# Mutating an antibody Fv against a DUF4254 protein

The target was a DUF4254 domain-containing protein from unclassified Actinomadura.

Target sequence: MGNPPTTGLTAETRELLTLIRDALDLPYAATPDGHERRKLLRNDNATRVVATLERVLEDETDLAIEVRVLRTILATDPVDYVTKDGEAGR

Starting Fv, numbered sequentially along each chain: VH: EVQLQQSGPELVKPGASVKISCKASGYILTIPRLNWVKQSPEKSLEWIGEMYIRTRYVTYNQNFKAKATLTVDQSSSTAYMQLKSLTSEDSAVYYCARIERLKKGIKRTAFDVWGTGTTVTVSS VL: DIQMTQSPASLSASVGATVTITCRTSENIKNYLAWYQQRQGKSPQLLVYAASHLADGVPSRFSGSGSGTQYSLKINSLQSEDVARYYCQHSVLYPFTFGGGTQLEIK

Predicted complex (target, then binder):
């Protein structure tokens, strides 16, 4: 049995899923205060993502529009803490 | 069929607060998205904000973010909007309004049920 | 914010006439457009959603059309009960915004 095709997603679906992932998988913070801010922002973003998913699942909307809507919402509350950039021994 | 019954008219002094109610005839959790709209002679209709009832998430119009607070009491099937620091510019009719699924395969973001309206008059 | 420019601001026509109200938008709203009717002293009521779809119970003499940045509400065979104020509204992005309204009167 071969691997399923990787092209099963439309461009708009892939863009929406990427935006959702990036909204939830926030960069690790460099400081303890940053970690606390990251947790709060992630919780808020989860609520925003749920609202988007409810529209997508019930309203059969234009996914390009939903990407713009979610991106606009997330832009009002951006990552505002110092990030770790994933490097150990920084 | 959902009906949205709003509280009666309010006459208030500048600087005060008012809390407007919007009672759903059925269980409020069956309303997915509840919106609030201001109608004034100067600016006609202005969108204030939207609550996703199940999650309590609110999106505010930036112009109203410091003015309005949207809440819901699930046990009484009643949504509320509080307006604070009232001025004469807040004198208007305020509506709650529902967005609901209207038809499969159709873009459906429209206010299909409107509340009865609440007139707020801020005395000079 | 997306600006909604509605015209005319007022309109007077005879019973039986055909009238058209227009709504221009500052950017493409991809048919995320609704039309509302508000009779004097009443709450607004949905007429048209998704630019061209009639809400349940709306007479077929009403129709919506348009795309992109220009949309229209047309009333054929105007009736006396159509005296009202009409609003367009987009719901493509937050904040949702409304046109300034059109007052329709019967001559």
């Amino acid at each position: 049995m071969g691997n399923p095709p990787t092209t099963g997603l439309t461009a708009e679906t892939r863009e929406l899923l990427t935006l959702i992932r990036d909204a939830l998988d926030l960069p690790y913070a460099a400081t303890p205060d940053g970690h606390e801010r990251r947790k709060l922002l992630r919780n808020d973003n989860a609520t925003r993502v749920v609202a988007t998913l409810e529209r997508v699942l019930e309203d059969e909307t234009d996914l390009a529009i939903e990407v713009r809507v979610l991106r606009t919402i997330l832009a009002t509350d951006p990552v505002d803490y110092v990030t770790k950039d994933g490097e150990a021994g920084r | 069929e959902v009906q949205l019954q709003q509280s009666g008219p309010e006459l208030v002094k500048p600087g005060a607060s008012v809390k407007i109610s919007c009672k759903a005839s059925g269980y409020i959790l069956t309303i997915p998205r509840l919106n609030w709209v201001k109608q004034s002679p100067e600016k006609s209709l202005e969108w204030i904000g939207e609550m996703y009832i199940r999650t309590r998430y609110v999106t505010y119009n930036q112009n109203f973010k410091a003015k309005a607070t949207l809440t819901v009491d699930q046990s009484s099937s009643t949504a509320y909007m509080q307006l604070k620091s009232l001025t004469s510019e807040d004198s208007a009719v305020y509506y709650c309004a529902r967005i609901e699924r209207l038809k499969k395969g159709i873009k459906r973001t429209a206010f299909d049920v409107w509340g009865t309206g609440t007139t707020v008059t801020v005395s000079s | 914010d997306i600006q909604m420019t509605q015209s005319p601001a007022s309109l007077s026509a005879s019973v039986g006439a055909t009238v058209t109200i227009t709504c221009r938008t500052s950017e493409n709203i991809k048919n995320y457009l609704a039309w509302y009717q508000q009779r004097q002293g009443k709450s607004p009521q949905l007429l048209v959603y998704a630019a061209s779809h009639l809400a349940d119970g709306v007479p077929s003499r009403f129709s919506g059309s348009g795309s992109g940045t220009q949309y229209s509400l047309k009333i054929n065979s105007l009736q006396s009960e159509d005296v009202a104020r009409y609003y367009c509204q987009h719901s493509v992005l937050y904040p949702f915004t409304f046109g300034g309204g059109t007052q329709l009167e019967i001559k």

Every structure and effect here was predicted, and none was measured.

## CDR-H2, CDR-L3 and neighbouring loops

Step 1 combined VH Y57F and VL L93D. The starting Fv could not be placed reliably, so the old contacts were unknown. Predicted binding was greatly improved, and this became the current lead. VH Phe57 lay against target Thr47, Arg48 and Ile73. VL Asp93 met target Arg68 and Val69, forming a salt bridge to Arg68 and a hydrogen bond to Thr72. A nonpolar ring and a charge pair probably supplied separate anchors.

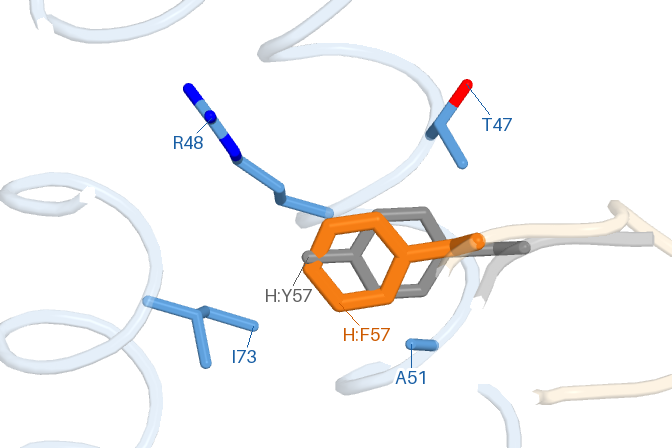
VH Y57F, old side chain gray and new orange, with target Thr47, Arg48, Ala51 and Ile73 in blue. Here and below, any dashes link polar atoms that lie close in one sampled model; the text follows the consensus of the predictions, so the two can differ.

Step 2 made VH R101M, L102F and R108L. Arg101 had grazed target Glu58, Leu102 had brushed Glu58 and Asp59, and Arg108 had no lasting contact. The modelled interface deteriorated sharply, leaving no dependable pose. Removing positive charge near an acidic stretch may have contributed.

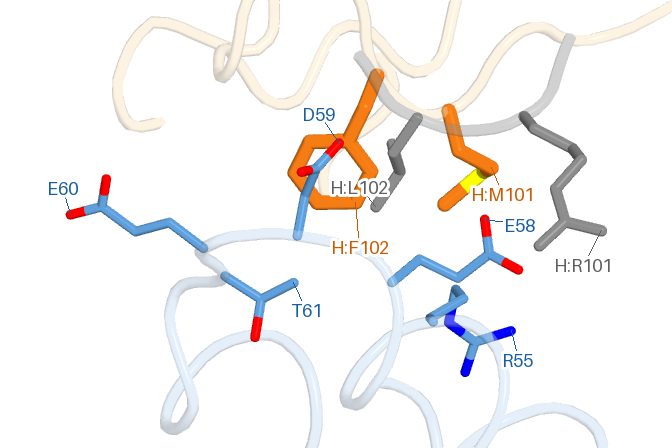
VH L102F and R101M overlaid on the earlier pose, with target Arg55, Glu58, Asp59, Glu60 and Thr61.

Step 3 tried VH R33N, VH Y52A and VL Y32D. VH Arg33 had sat near the like-charged target Arg55, VH Tyr52 against Ala51 and Arg55, and VL Tyr32 against Ile65. The set was predicted to be very damaging, and placement became uncertain. Losing both rings plausibly outweighed any relief of repulsion.

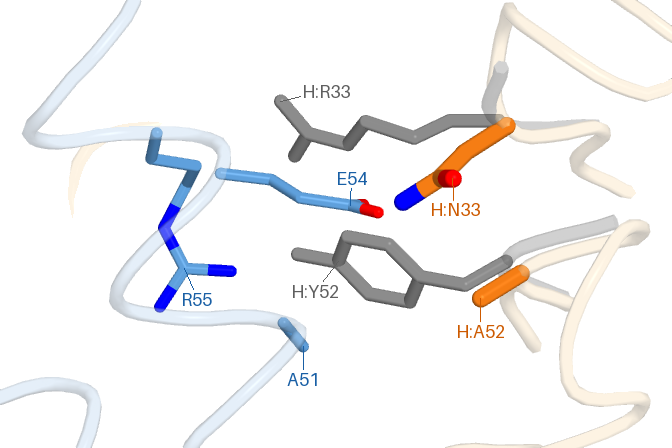
VH Y52A and R33N overlaid on the earlier pose, with target Ala51, Glu54 and Arg55.

Step 4 was the reversion VL D93L, where aspartate had engaged target Arg68, Val69 and Thr72. Predicted binding was greatly reduced, with no reliable pose. Leucine can form neither the salt bridge nor the side-chain hydrogen bond, and VH Phe57 apparently could not compensate.

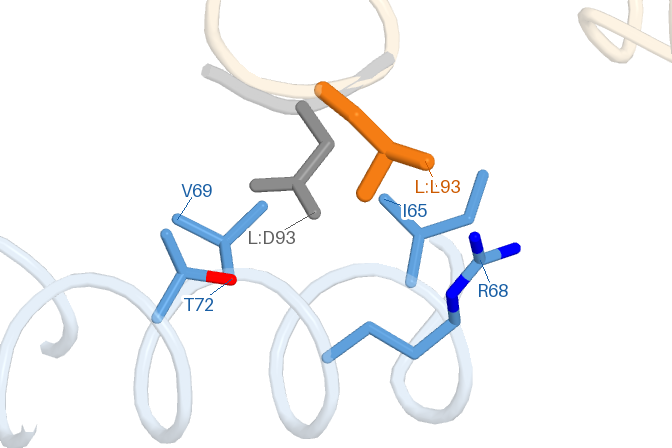
VL D93L with target Ile65, Arg68, Val69 and Thr72.

Step 5 introduced VH R54G, F57L and G105Q. Arg54 had paired with target Glu54, Phe57 had covered Thr47, Arg48 and Ile73, and the Gly105 backbone had hydrogen-bonded to Asp59. The modelled interface deteriorated, and new contacts could not be assigned. The lost charge, ring or backbone flexibility could each have mattered.

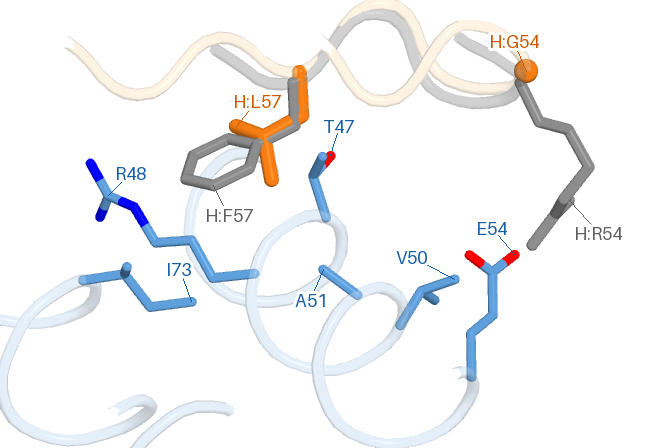
VH F57L and R54G overlaid on the earlier pose, with target Thr47, Arg48, Val50, Ala51, Glu54 and Ile73.

## Around target Val50 and the acidic stretch

Step 6 made VH T55V, where threonine had rested on target Val50. The mutation was predicted to be advantageous and joined the current lead. Valine touched target Thr47 as well as Val50. Exchanging a hydroxyl for a methyl probably suited this nonpolar spot while keeping a similar shape.

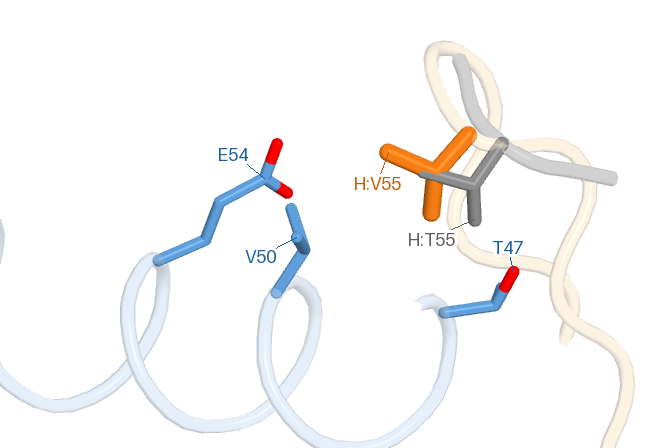
VH T55V with target Thr47, Val50 and Glu54.

Step 7 combined VH V55T, VH I106V and VL D93L. VH Val55 had touched target Thr47 and Val50, VH Ile106 nothing consistently, and VL Asp93 target Arg68, Val69 and Thr72. Predicted binding was sharply reduced. VH Thr55 kept only Val50, VH Val106 found no partner, and VL Leu93 lay on Arg68 and Val69 without polar bonds. Steps 4 and 6 suggested that the reversions were enough to explain this.

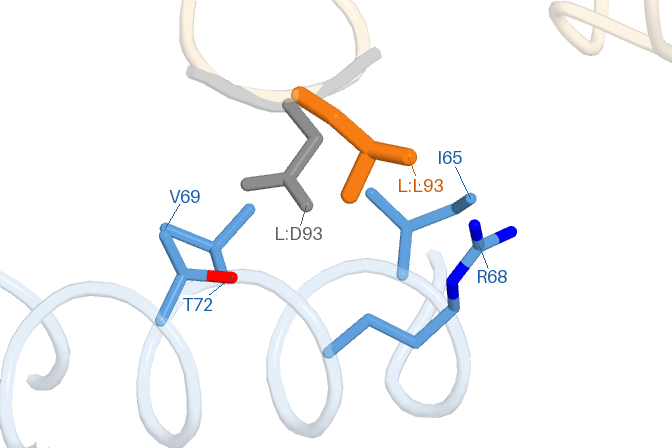
VL D93L with target Ile65, Arg68, Val69 and Thr72.

Step 8 tested VH R101K, where arginine had leaned on target Glu58. It was predicted to be tolerated, and the current lead kept arginine. Lysine preserved the contact and the charge, which probably explained the similar result.

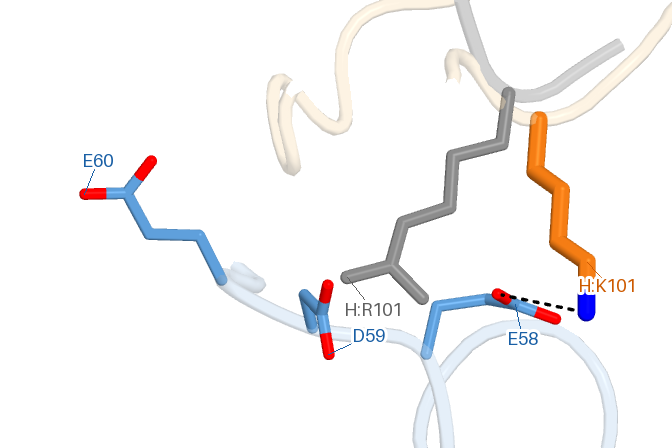
VH R101K with target Glu58, Asp59 and Glu60.

Step 9 made VH P32R, R56G and F111M, at positions without stable target contacts. The modelled interface improved, and all three were carried forward. VH Arg32 formed a salt bridge with target Asp59, VH Gly56 grazed Thr47, and VH Met111 remained out of steady contact. VH Arg33 and Arg101 gained bridges to target Asp59 and Glu60, respectively, although VL Lys30 lost its bridge to Asp62. Better charge pairing was a likely reason, but no mutation was tested alone.

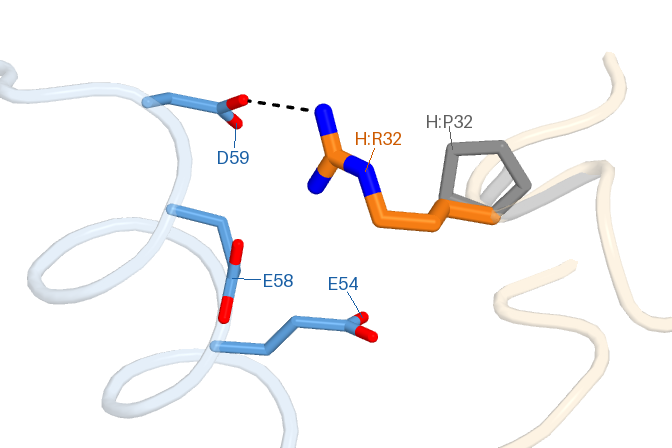
VH P32R with target Glu54, Glu58 and Asp59.

Step 10 paired VH V55Y and G56T. Val55 had sat against target Val50 and Ala51, with Gly56 just reaching Thr47. The pair was predicted to be highly damaging. VH Tyr55 touched Val50 and hydrogen-bonded to Glu54, but VH Arg33 and Thr109 lost their contacts with target Asp59. The added bulk may have shifted the Fv.

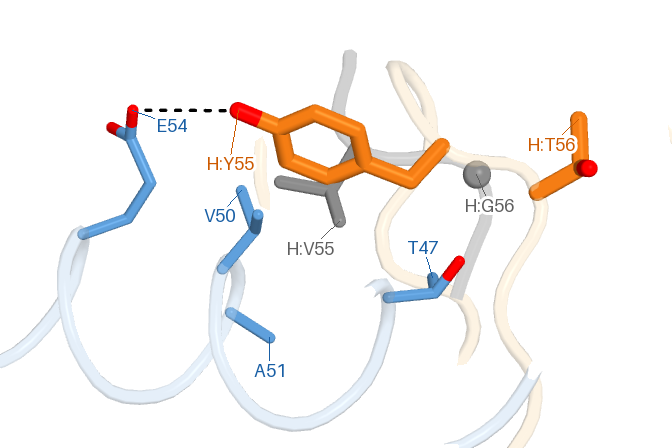
VH V55Y and G56T with target Thr47, Val50, Ala51 and Glu54.

Step 11 brought in VH R32Q, Y52D and T59I. Arg32 had bridged to target Asp59, Tyr52 had touched Ala51 and hydrogen-bonded to Arg55, and Thr59 had skimmed Ile73. Predicted binding was essentially unchanged, and the current lead stayed. VH Gln32 lacked a partner and VH Asp52 faced the like-charged target Glu54. However, VH Ile59 settled on target Ile73 and Thr76, while VH Glu50 and VL Tyr94 bonded to Arg55. Gains seemingly offset losses.

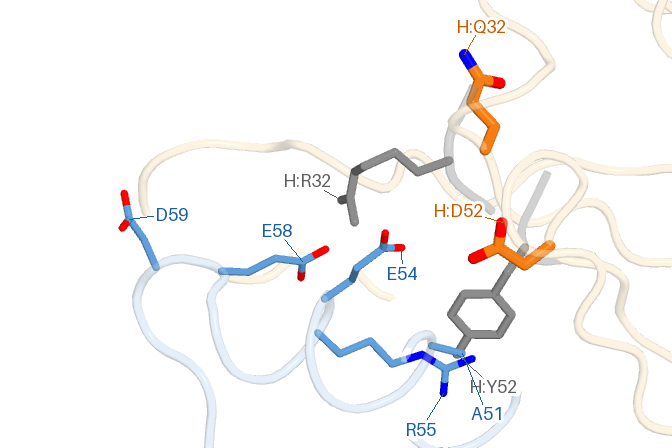
VH Y52D and R32Q with target Ala51, Glu54, Arg55, Glu58 and Asp59.

## Around target Arg68 and Ile73

Step 12 made VL D93Q, replacing the aspartate bonded to target Arg68 and Thr72. The modelled interface deteriorated severely, and no trustworthy pose emerged. Glutamine is polar but longer and neutral, which suggested that charge, reach or both mattered.

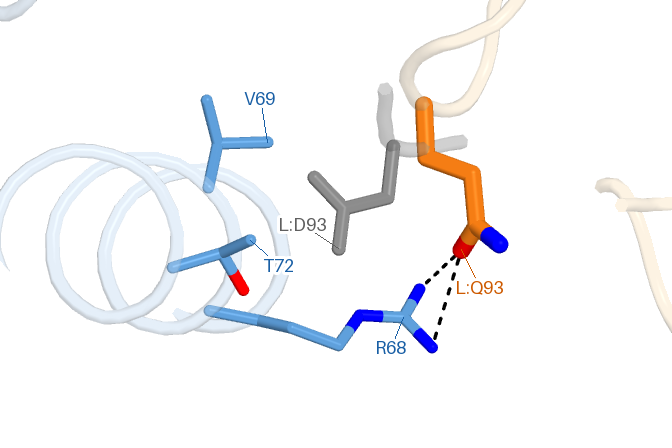
VL D93Q with target Arg68, Val69 and Thr72.

Step 13 tried VH T59W, where threonine had lightly touched target Ile73. Predicted binding was greatly reduced. Tryptophan reached Ile73 and Thr76, as isoleucine had, but packing was lost between VH Val55 and target Ala51, and between VL Asp93 and Arg68. The larger side chain perhaps pried those anchors loose.

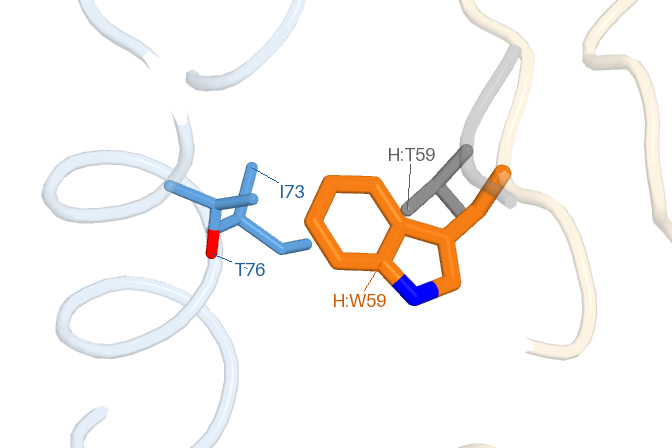
VH T59W with target Ile73 and Thr76.

Step 14 combined VH F57Y, VH R101K and VL D93L. The old residues had engaged, respectively, target Thr47, Arg48, Ala51 and Ile73; Glu58 to Glu60; and Arg68, Val69 and Thr72. The combination was predicted to be very damaging. VH Tyr57 lost Ile73, VH Lys101 lost a hydrogen bond to the Glu58 backbone, and VL Leu93 lacked aspartate's polar bonds. Given step 4, D93L may have sufficed.

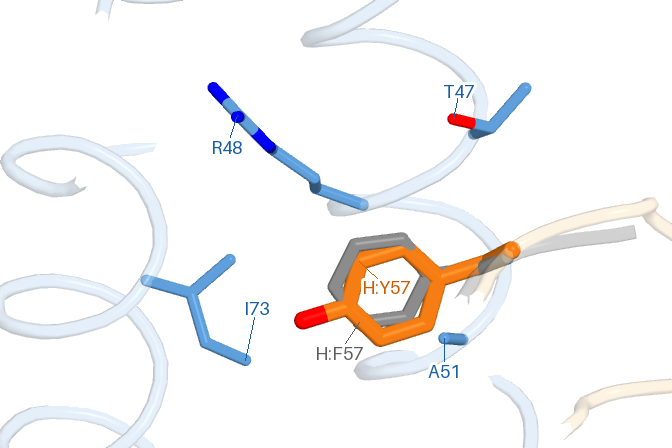
VH F57Y with target Thr47, Arg48, Ala51 and Ile73.

Step 15 made VL Y32F and D93S. Tyr32 had rested on target Ile65 and hydrogen-bonded to the Asp62 backbone, while Asp93 had held Arg68 and Thr72. Predicted binding was much reduced, and the Fv had no clear placement. Losing the carboxylate probably hurt again, while the cost of the tyrosine hydroxyl could not be separated.

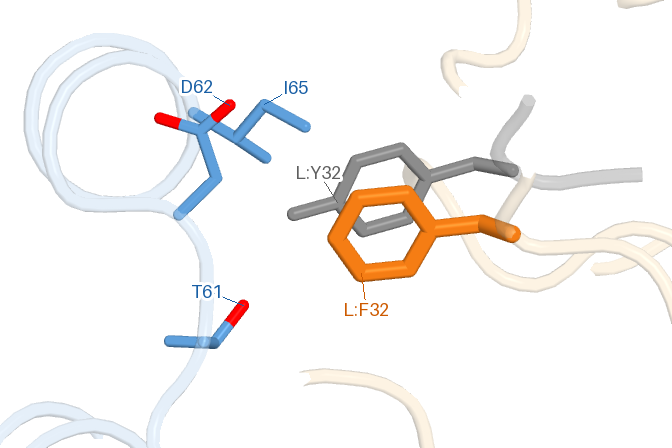
VL Y32F with target Thr61, Asp62 and Ile65.

Step 16 tested VH F57E, where the ring had spanned target Thr47, Arg48, Ala51 and Ile73. The modelled interface deteriorated greatly. Glutamate kept only Thr47 and Arg48, and VH Arg32 and Arg33 switched from target Asp59 to Glu60. Despite the nearby arginine, this patch appeared to prefer nonpolar cover to an opposite charge.

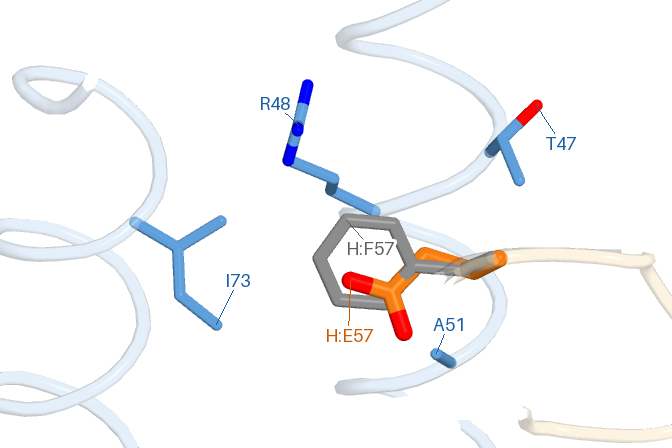
VH F57E with target Thr47, Arg48, Ala51 and Ile73.

## The VH loops and target Glu60

Step 17 made VH R33G, V55A and K107G. Arg33 had bridged to target Asp59 near Arg55, Val55 had touched Val50 and Ala51, and Lys107 had lain along Glu60 and Thr61. Predicted binding was reduced. VH Gly33 had no steady partner, VH Ala55 and Gly107 made only glancing contacts, and VH Arg101 lost its bridge to Glu60. The shortened side chains probably left a looser fit.

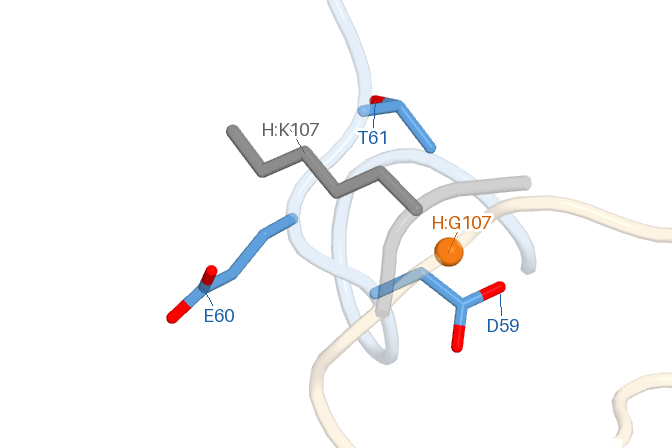
VH K107G with target Asp59, Glu60 and Thr61, the old binder overlaid on the new pose.

## The whole interface

The best design came from step 9 and carried VH P32R, T55V, R56G, Y57F and F111M with VL L93D. Its predicted binding was greatly improved over the start, and its interface was modelled with confidence.

Final sequence: VH: EVQLQQSGPELVKPGASVKISCKASGYILTIRRLNWVKQSPEKSLEWIGEMYIRVGFVTYNQNFKAKATLTVDQSSSTAYMQLKSLTSEDSAVYYCARIERLKKGIKRTAMDVWGTGTTVTVSS VL: DIQMTQSPASLSASVGATVTITCRTSENIKNYLAWYQQRQGKSPQLLVYAASHLADGVPSRFSGSGSGTQYSLKINSLQSEDVARYYCQHSVDYPFTFGGGTQLEIK

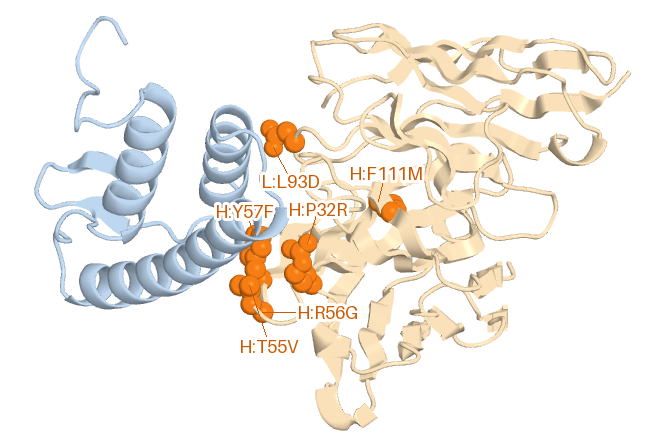
The final complex, target pale blue and binder pale orange, with side chains that differ from the start as orange spheres.

The predictions favored aspartate at VL 93 for target Arg68 and Thr72, phenylalanine at VH 57 across Thr47, Arg48, Ala51 and Ile73, and a compact, nonpolar valine at VH 55 against Val50. Single mutations supported each choice. With less direct evidence, they favored positive side chains at VH 32, 33, 101 and 107 facing target Asp59 and Glu60, and tyrosine at VL 32 over Ile65. They disfavored the neutral replacements tried at VL 93, negative charge at VH 57, very bulky residues at VH 59 and probably VH 55, and removing several basic side chains near the acidic stretch.